Interviewer: Which surface does this nanobody cover on the bacterial gliding motility lipoprotein GldD?

Designer: A helix and the strands beside it. Structures and binding outcomes here are all computed, not measured.

Interviewer: The target is MRSLQSFLIGICFVGAFSSTSCERASIYPKPSAYFAHNFETPFFKTYENDFIRLPLNDRVQIKSSTKNSVEVYYPELKASLFLNYSPMELPLETLKLGMDRKLSEHNKKASAIVAFPYESPSENKKGVLYEIQGDAASAAQFYMSDGSSHFLSGALYFNTKPYYDSIYPSAQYIIRDVRTIMDQLEWKDAK
The starting nanobody, numbered sequentially, is QVQLQESGGGLVMTGGSLRLSCAVSGRTSGILIYAWFRQAPGKEREFVSGMLWEGVITYSADSVKDRFTISRDKTKNTVYLQMNSLKPEDTAVYYCAAARVGILSPKSSPRNFDYWGQGTQVTVSS

Here is the predicted structure of the unmutated complex.
């Protein structure tokens, strides 16, 4: 008989705490950040061509390449990071406009674009990383440049058009690799 | 230090058009997003339209997306808001804003923007 009253009081108290917690849950982190913390840190191997040196995840495959471009394939994630190098024969602003046109193709299906600037004057590097949220064809895009001679762009695509929530952990994993690429990218002297 | 200065506000009849200008000066390196916000009397400041710096990618609030267009002129360092088919409910102070890191979406928050102009009044009369 006493346990029934104590149980009802306990339920009301718990319900009040649950409501209060929900109101405080106006936080930015999502369950997806939870998944990202469970992934092991990758090992990186140096990729080098005539123009650039950068780290690639040791679990990727070079699926195709040309003199100026490479498709970096993540077989376990069914995703490709396309990297394209251009010597700058056009102003940086013109090359950025071309990249923005590619981004525009995804604008109507994207729910948001998050932009992260990168600047390292001492390393002659500046650029932007774009995270594209929603049911867009590309999950991320970036560029890096020294402002005068070198331009590297990249775009992340998944082999199918999954719902955004289903690819979010995989996209975040590869975006972390992209940040490492941007941080460790080196331009090579052609001469 | 970035400075933003709005102009082009005024009084206009319902169905009319206005173009707002935002002159951008100072150290603009690293600014990736420009936007317009507005604040009607007694209301919170709300997102109107925004763009990435290159001007190709834009988002607008649902209430204005078919009537208002954000753009820029790189040579004048100026951001524009073209407002067509104006309605009395568009009456507000309009603010230009800029951000170095930010989220561009139809629901962008004022707290995501680092730099603000002083605003320009737009009044739409019936």
């Amino acid at each position: 008989m006493r346990s029934l009253q104590s149980f009802l009081i306990g339920i009301c108290f718990v319900g009040a705490f649950s409501s209060t917690s929900c109101e405080r849950a106006s936080i930015y982190p999502k369950p997806s950040a939870y998944f990202a913390h469970n992934f092991e840190t990758p090992f990186f191997k140096t990729y080098e061509n005539d123009f650039i040196r950068l780290p690639l995840n040791d679990r990727v495959q070079i699926k195709s390449s040309t003199k100026n471009s490479v498709e970096v394939y993540y077989p376990e994630l069914k995703a490709s990071l396309f990297l394209n190098y251009s010597p700058m024969e056009l102003p940086l602003e013109t090359l950025k406009l071309g990249m923005d046109r590619k981004l525009s193709e995804h604008n109507k299906k994207a729910s948001a674009i998050v932009a992260f600037p990168y600047e390292s004057p001492s390393e002659n590097k500046k650029g932007v990383l774009y995270e594209i949220q929603g049911d867009a064809a590309s999950a991320a895009q970036f560029y890096m440049s020294d402002g005068s001679s070198h331009f590297l762009s990249g775009a992340l695509y998944f082999n199918t058009k999954p719902y955004y929530d289903s690819i979010y952990p995989s996209a975040q994993y590869i975006i972390r690799d992209v940040r490492t690429i941007m941080d460790q990218l080196e331009w090579k002297d052609a001469k | 230090q970035v400075q933003l200065q709005e102009s082009g506000g005024g009084l206009v009849m319902t169905g009319g058009s206005l173009r707002l200008s935002c002159a951008v000066s100072g150290r603009t390196s690293g600014i990736l997003i420009y936007a317009w916000f507005r604040q009607a009397p007694g209301k919170e400041r709300e997102f109107v339209s925004g763009m990435l710096w290159e001007g190709v990618i834009t988002y607008s609030a649902d209430s204005v997306k078919d009537r208002f267009t954000i753009s820029r002129d790189k040579t004048k360092n100026t951001v524009y808001l073209q407002m067509n088919s104006l309605k009395p409910e568009d009456t507000a102070v309009y603010y230009c804003a800029a951000a170095r890191v930010g989220i561009l979406s139809p629901k962008s928050s004022p707290r995501n923007f680092d730099y603000w102009g002083q605003g320009t009044q737009v009044t739409v009369s019936s």

Should I prioritize replacing the binder's leucine 52 to tryptophan, glycine 55 to phenylalanine and tyrosine 59 to tryptophan?

Designer: No, predicted binding falls sharply, with no reliable pose. In CDR2, Leu52 rests against target Tyr130 and Tyr59 hydrogen-bonds to target Ala110's backbone. The added bulk may not fit, but no single replacement can be blamed.

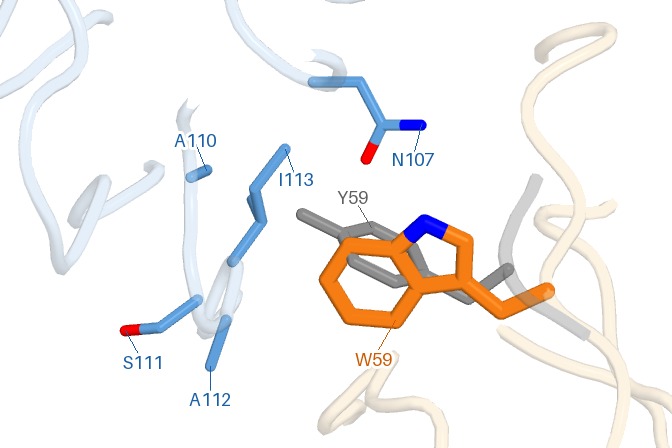
Tyrosine 59 to tryptophan near target Ala110 and Ile113, with the old side chain gray, the new orange and the target blue. In every panel, a dashed line is a polar contact in that particular model; the discussion ignores those that don't recur across predictions.

Interviewer: How do glycine 30 to methionine, threonine 58 to asparagine and glycine 102 to proline affect recognition?

Designer: Predicted recognition suffers badly, and the pose becomes uncertain. Gly30 and Thr58 contribute little contact, but CDR3's Gly102 hydrogen-bonds to target Ala115, backbone to backbone. Proline, rigid and lacking an amide hydrogen, could disrupt that.

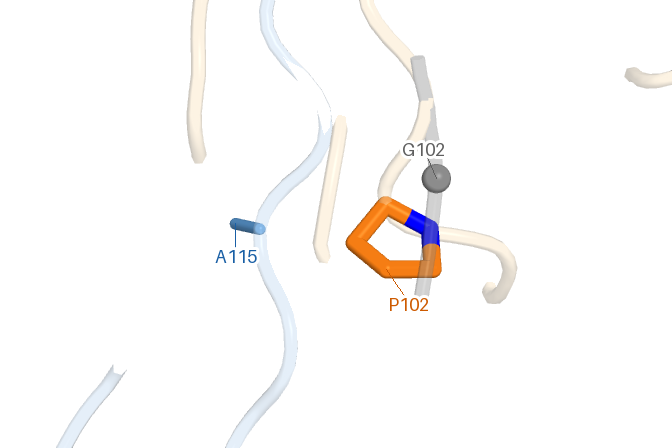
Glycine 102 to proline beside target Ala115.

Interviewer: Does glycine 102 to leucine alone make a better binder?

Designer: No, a far worse one in the model, without a dependable pose. The backbone pairing with target Ala115 may need glycine's small size or flexibility.

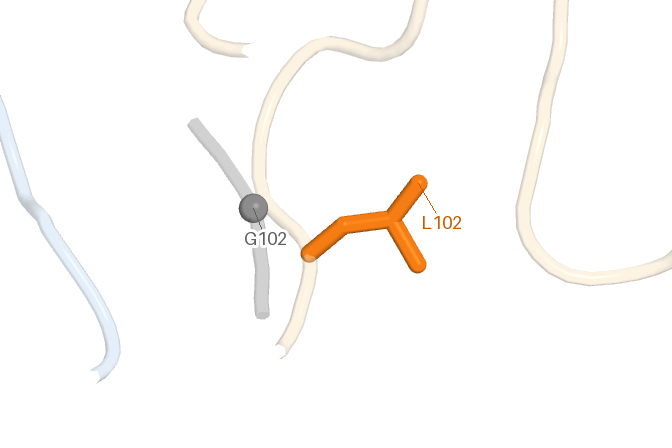
Glycine 102 to leucine, with no target residue close enough to draw.

Interviewer: Is valine 56 to arginine worth prioritizing?

Designer: Yes, predicted binding rises, and this becomes the working design. CDR2's Val56 lies against the target helix at Asp100 and Arg101. Arginine makes a backbone hydrogen bond to Asp100, which may outweigh sitting near Arg101's like charge.

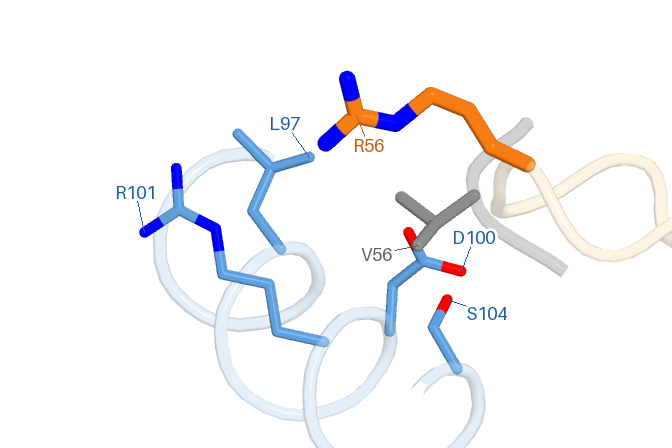
Valine 56 to arginine near target Asp100 and Arg101.

Interviewer: What happens to recognition with leucine 52 to isoleucine, arginine 56 to valine and isoleucine 57 to proline?

Designer: It is predicted to suffer greatly, with no convincing pose. This undoes the arginine and alters residues touching target Tyr130, Leu103 and Ile113. Proline might also distort CDR2.

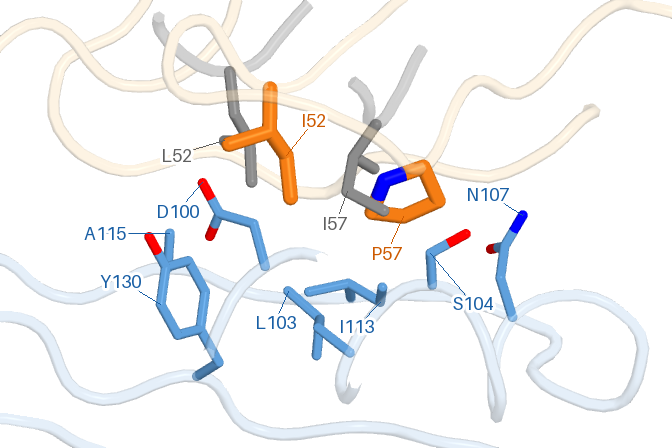
Isoleucine 57 to proline and leucine 52 to isoleucine near target Leu103, Ile113 and Tyr130.

Interviewer: Do leucine 32 to tyrosine, glycine 55 to arginine and leucine 104 to glycine improve the binder?

Designer: No, it is computed to be much worse and has no trustworthy placement. CDR1's Leu32 nestles among target Ala115, Phe116, Pro117 and Val128, where tyrosine may be too large. Glycine might loosen binder Leu104's backbone bond to target Ile113.

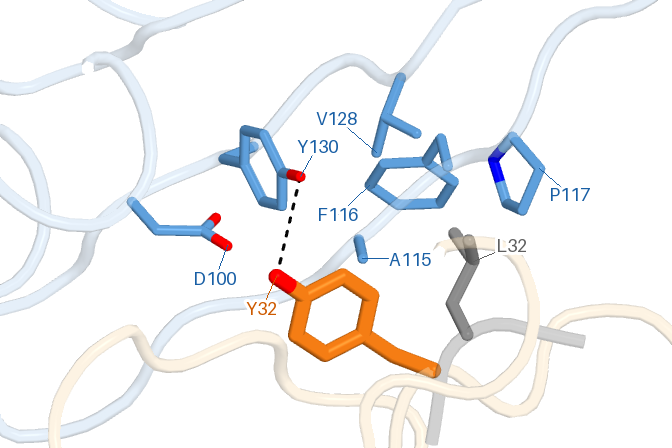
Leucine 32 to tyrosine near target Ala115, Pro117 and Val128.

Interviewer: Should I prioritize glutamate 54 to aspartate, isoleucine 57 to asparagine and isoleucine 103 to methionine?

Designer: No, expected binding drops steeply, and no firm pose emerges. Glu54 forms a salt bridge with target Lys96, while both isoleucines make nonpolar contacts, Ile103 with target Val114. Which replacement hurts is unclear.

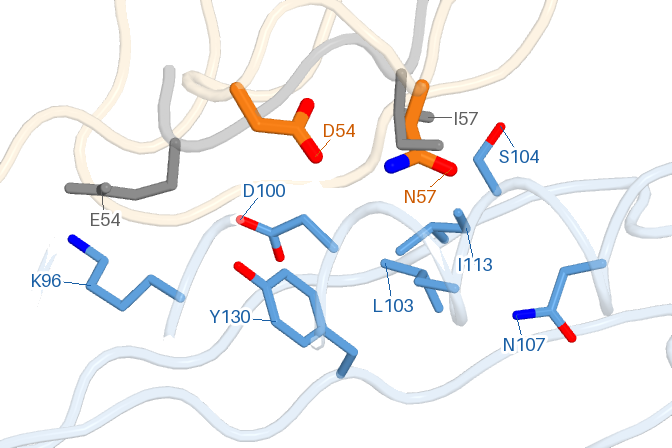
Isoleucine 57 to asparagine and glutamate 54 to aspartate near target Lys96, Leu103 and Ile113.

Interviewer: How does valine 101 to glutamate affect recognition?

Designer: Predicted recognition improves greatly, so the working design takes it. Both side chains lie against target Phe116 and Pro117. Binder Ile103 gains contact with target Ala112, while Ser29 loses its hydrogen bond to target Glu119 and Leu32 leaves Phe116. These contacts don't explain so large a gain.

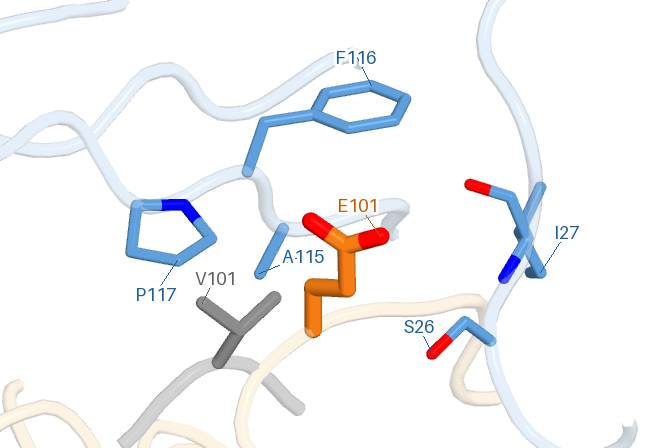
Valine 101 to glutamate beside target Phe116 and Pro117.

Interviewer: Is the binder better with isoleucine 57 to tyrosine, tyrosine 59 to isoleucine and arginine 111 to glutamine?

Designer: No, it is predicted to be worse. Tyr57 trades target Leu103 for Ala110. Tyr59 covers target Ser111, Ala112 and Ile113, whereas isoleucine only grazes that strand, a plausible cost. Binder position 111 makes no lasting contact either way.

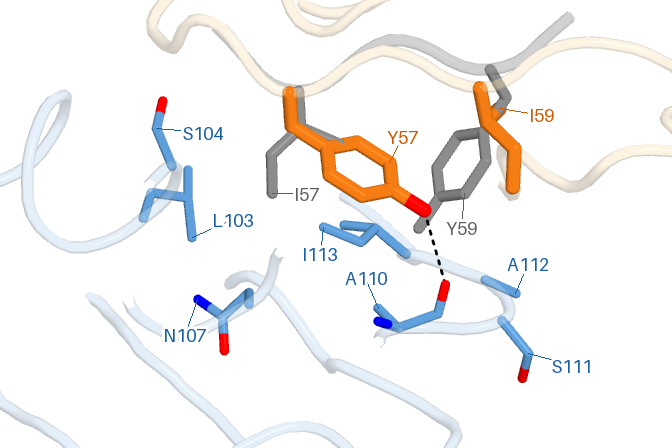
Isoleucine 57 to tyrosine and tyrosine 59 to isoleucine near target Ala110, Ser111 and Ile113.

Interviewer: Would you prioritize glutamate 54 to asparagine, isoleucine 57 to threonine and serine 109 to proline?

Designer: Yes, modelled binding rises, and all three carry forward. The pose shifts. Asn54 gives up the salt bridge with target Lys96, but escapes Glu93's like charge and hydrogen-bonds to Asp100. Binder Trp53 now settles against target Glu93, Lys96 and Leu97, perhaps compensating for Thr57's faint contact. Pro109 has no steady partner.

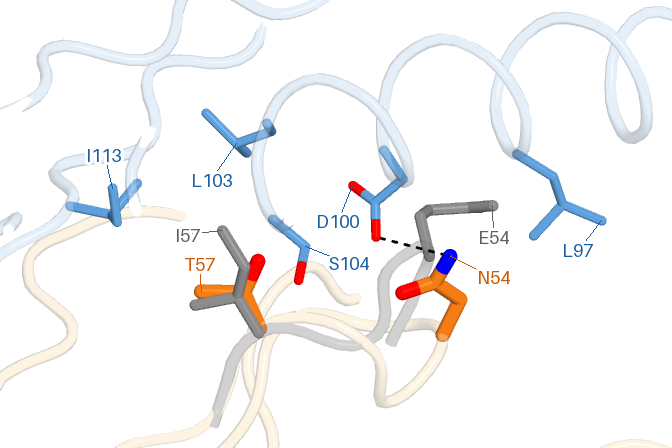
Glutamate 54 to asparagine and isoleucine 57 to threonine near target Asp100 and Leu103, with the old binder laid onto the new pose.

Interviewer: What do tyrosine 59 to leucine, glycine 102 to leucine and serine 105 to threonine do to recognition?

Designer: It suffers severely in the prediction. The nanobody sits differently, and all three positions lose their hold on the target's stretch from Ala110 to Ala115. Leucine at 102 is a suspect, given its earlier effect alone.

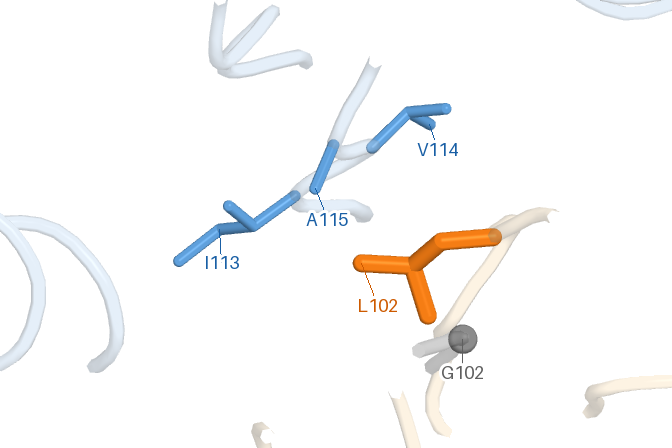
Glycine 102 to leucine near target Ile113, Val114 and Ala115.

Interviewer: Does glycine 102 to valine make a better binder?

Designer: No, a far worse one computationally, with no settled pose. Even this smaller side chain seems incompatible with pairing against target Ala115.

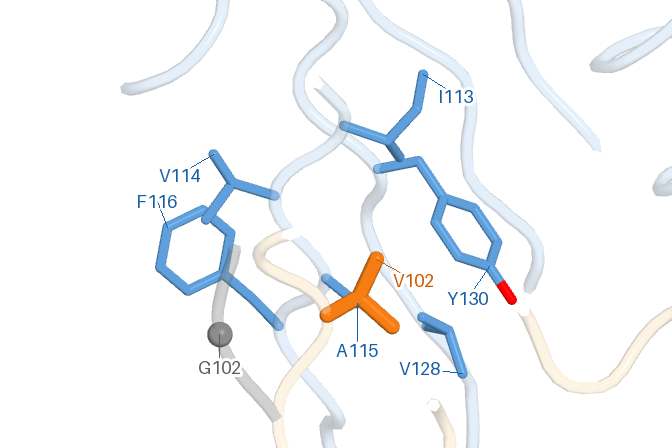
Glycine 102 to valine, laid onto the earlier pose near target Val114, Ala115 and Tyr130.

Interviewer: Should I prioritize asparagine 54 to serine, arginine 56 to aspartate and asparagine 112 to glutamine?

Designer: Yes, predicted binding rises, giving a new working design. Asp56 turns a like-charge encounter with target Arg101 into a salt bridge, plausibly helping, and retains a backbone hydrogen bond to target Ser104. Ser54 still bonds to target Asp100, and Gln112 makes no stable contact. Framework Lys74 exchanges its salt bridge with target Glu93 for contact with Leu97.

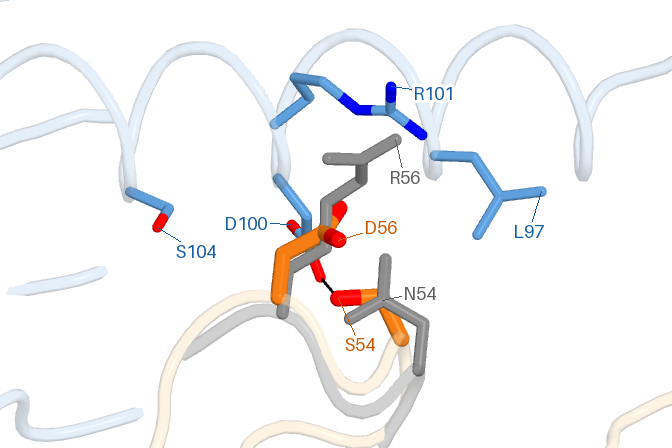
Arginine 56 to aspartate and asparagine 54 to serine near target Asp100, Arg101 and Ser104.

Interviewer: How does the binder's arginine 100 to tyrosine affect recognition?

Designer: Predicted recognition looks essentially the same, so arginine stays. Either residue merely brushes target Pro117, which probably explains the indifference.

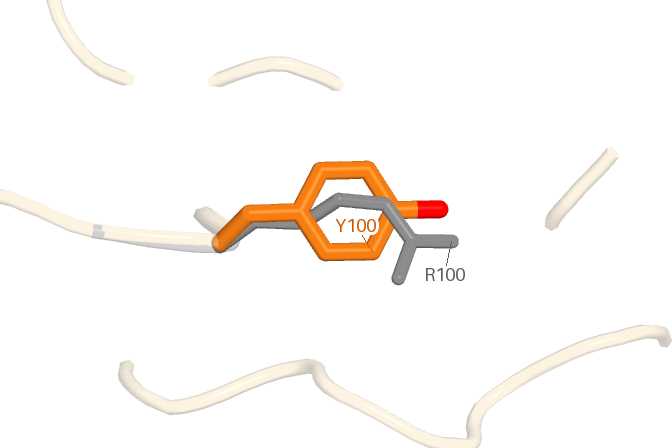
Arginine 100 to tyrosine, with no target residue close enough to draw.

Interviewer: Does a round of leucine 52 to isoleucine, threonine 57 to glutamine and serine 105 to leucine improve the binder?

Designer: No, the model makes it far worse and cannot place it reliably. Leu52 fits against target Ile113 and Tyr130, and Ser105 against Ala112. Different branching or extra bulk could crowd these sites.

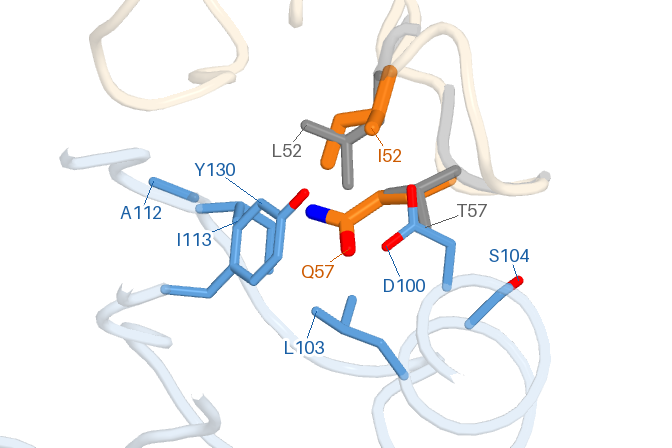
Leucine 52 to isoleucine and threonine 57 to glutamine, laid onto the earlier pose near target Ile113 and Tyr130.

Interviewer: Which design is best overall?

Designer: The one carrying Ser54, Asp56, Thr57, Glu101, Pro109 and Gln112. It has a confidently modelled interface and is predicted to bind far better than the start.

Its sequence is QVQLQESGGGLVMTGGSLRLSCAVSGRTSGILIYAWFRQAPGKEREFVSGMLWSGDTTYSADSVKDRFTISRDKTKNTVYLQMNSLKPEDTAVYYCAAAREGILSPKSPPRQFDYWGQGTQVTVSS

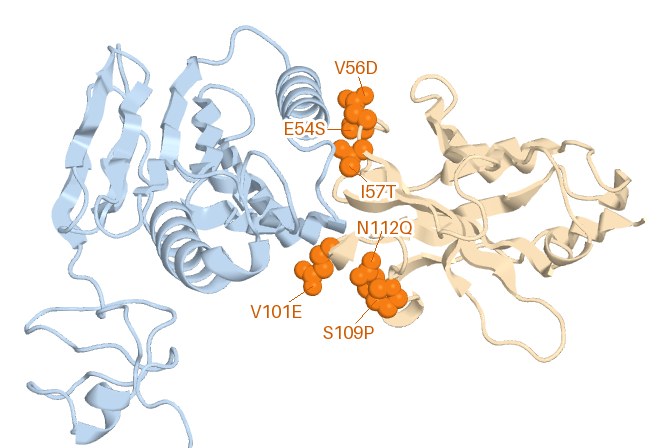
The final complex, target pale blue and binder pale orange, with side chains changed from the start as orange spheres.

Interviewer: What does this target want from a binder?

Designer: Along the strand, the predictions favor backbone pairing of binder Gly102 and Leu104 with target Ala115 and Ile113, with glutamate at binder position 101. They favor nonpolar contact from binder Leu32, Leu52 and Ile103, and Tyr59's ring and hydroxyl near target Ala110. On the helix, they favor binder Trp53 against target Leu97, a small neutral hydrogen-bonding residue at 54 facing Asp100, and an acid at 56 facing Arg101.

Above all, avoid replacing Gly102. Be wary of changing binder positions 32, 52, 59 and 105 too, though those losses all come in combination with other replacements.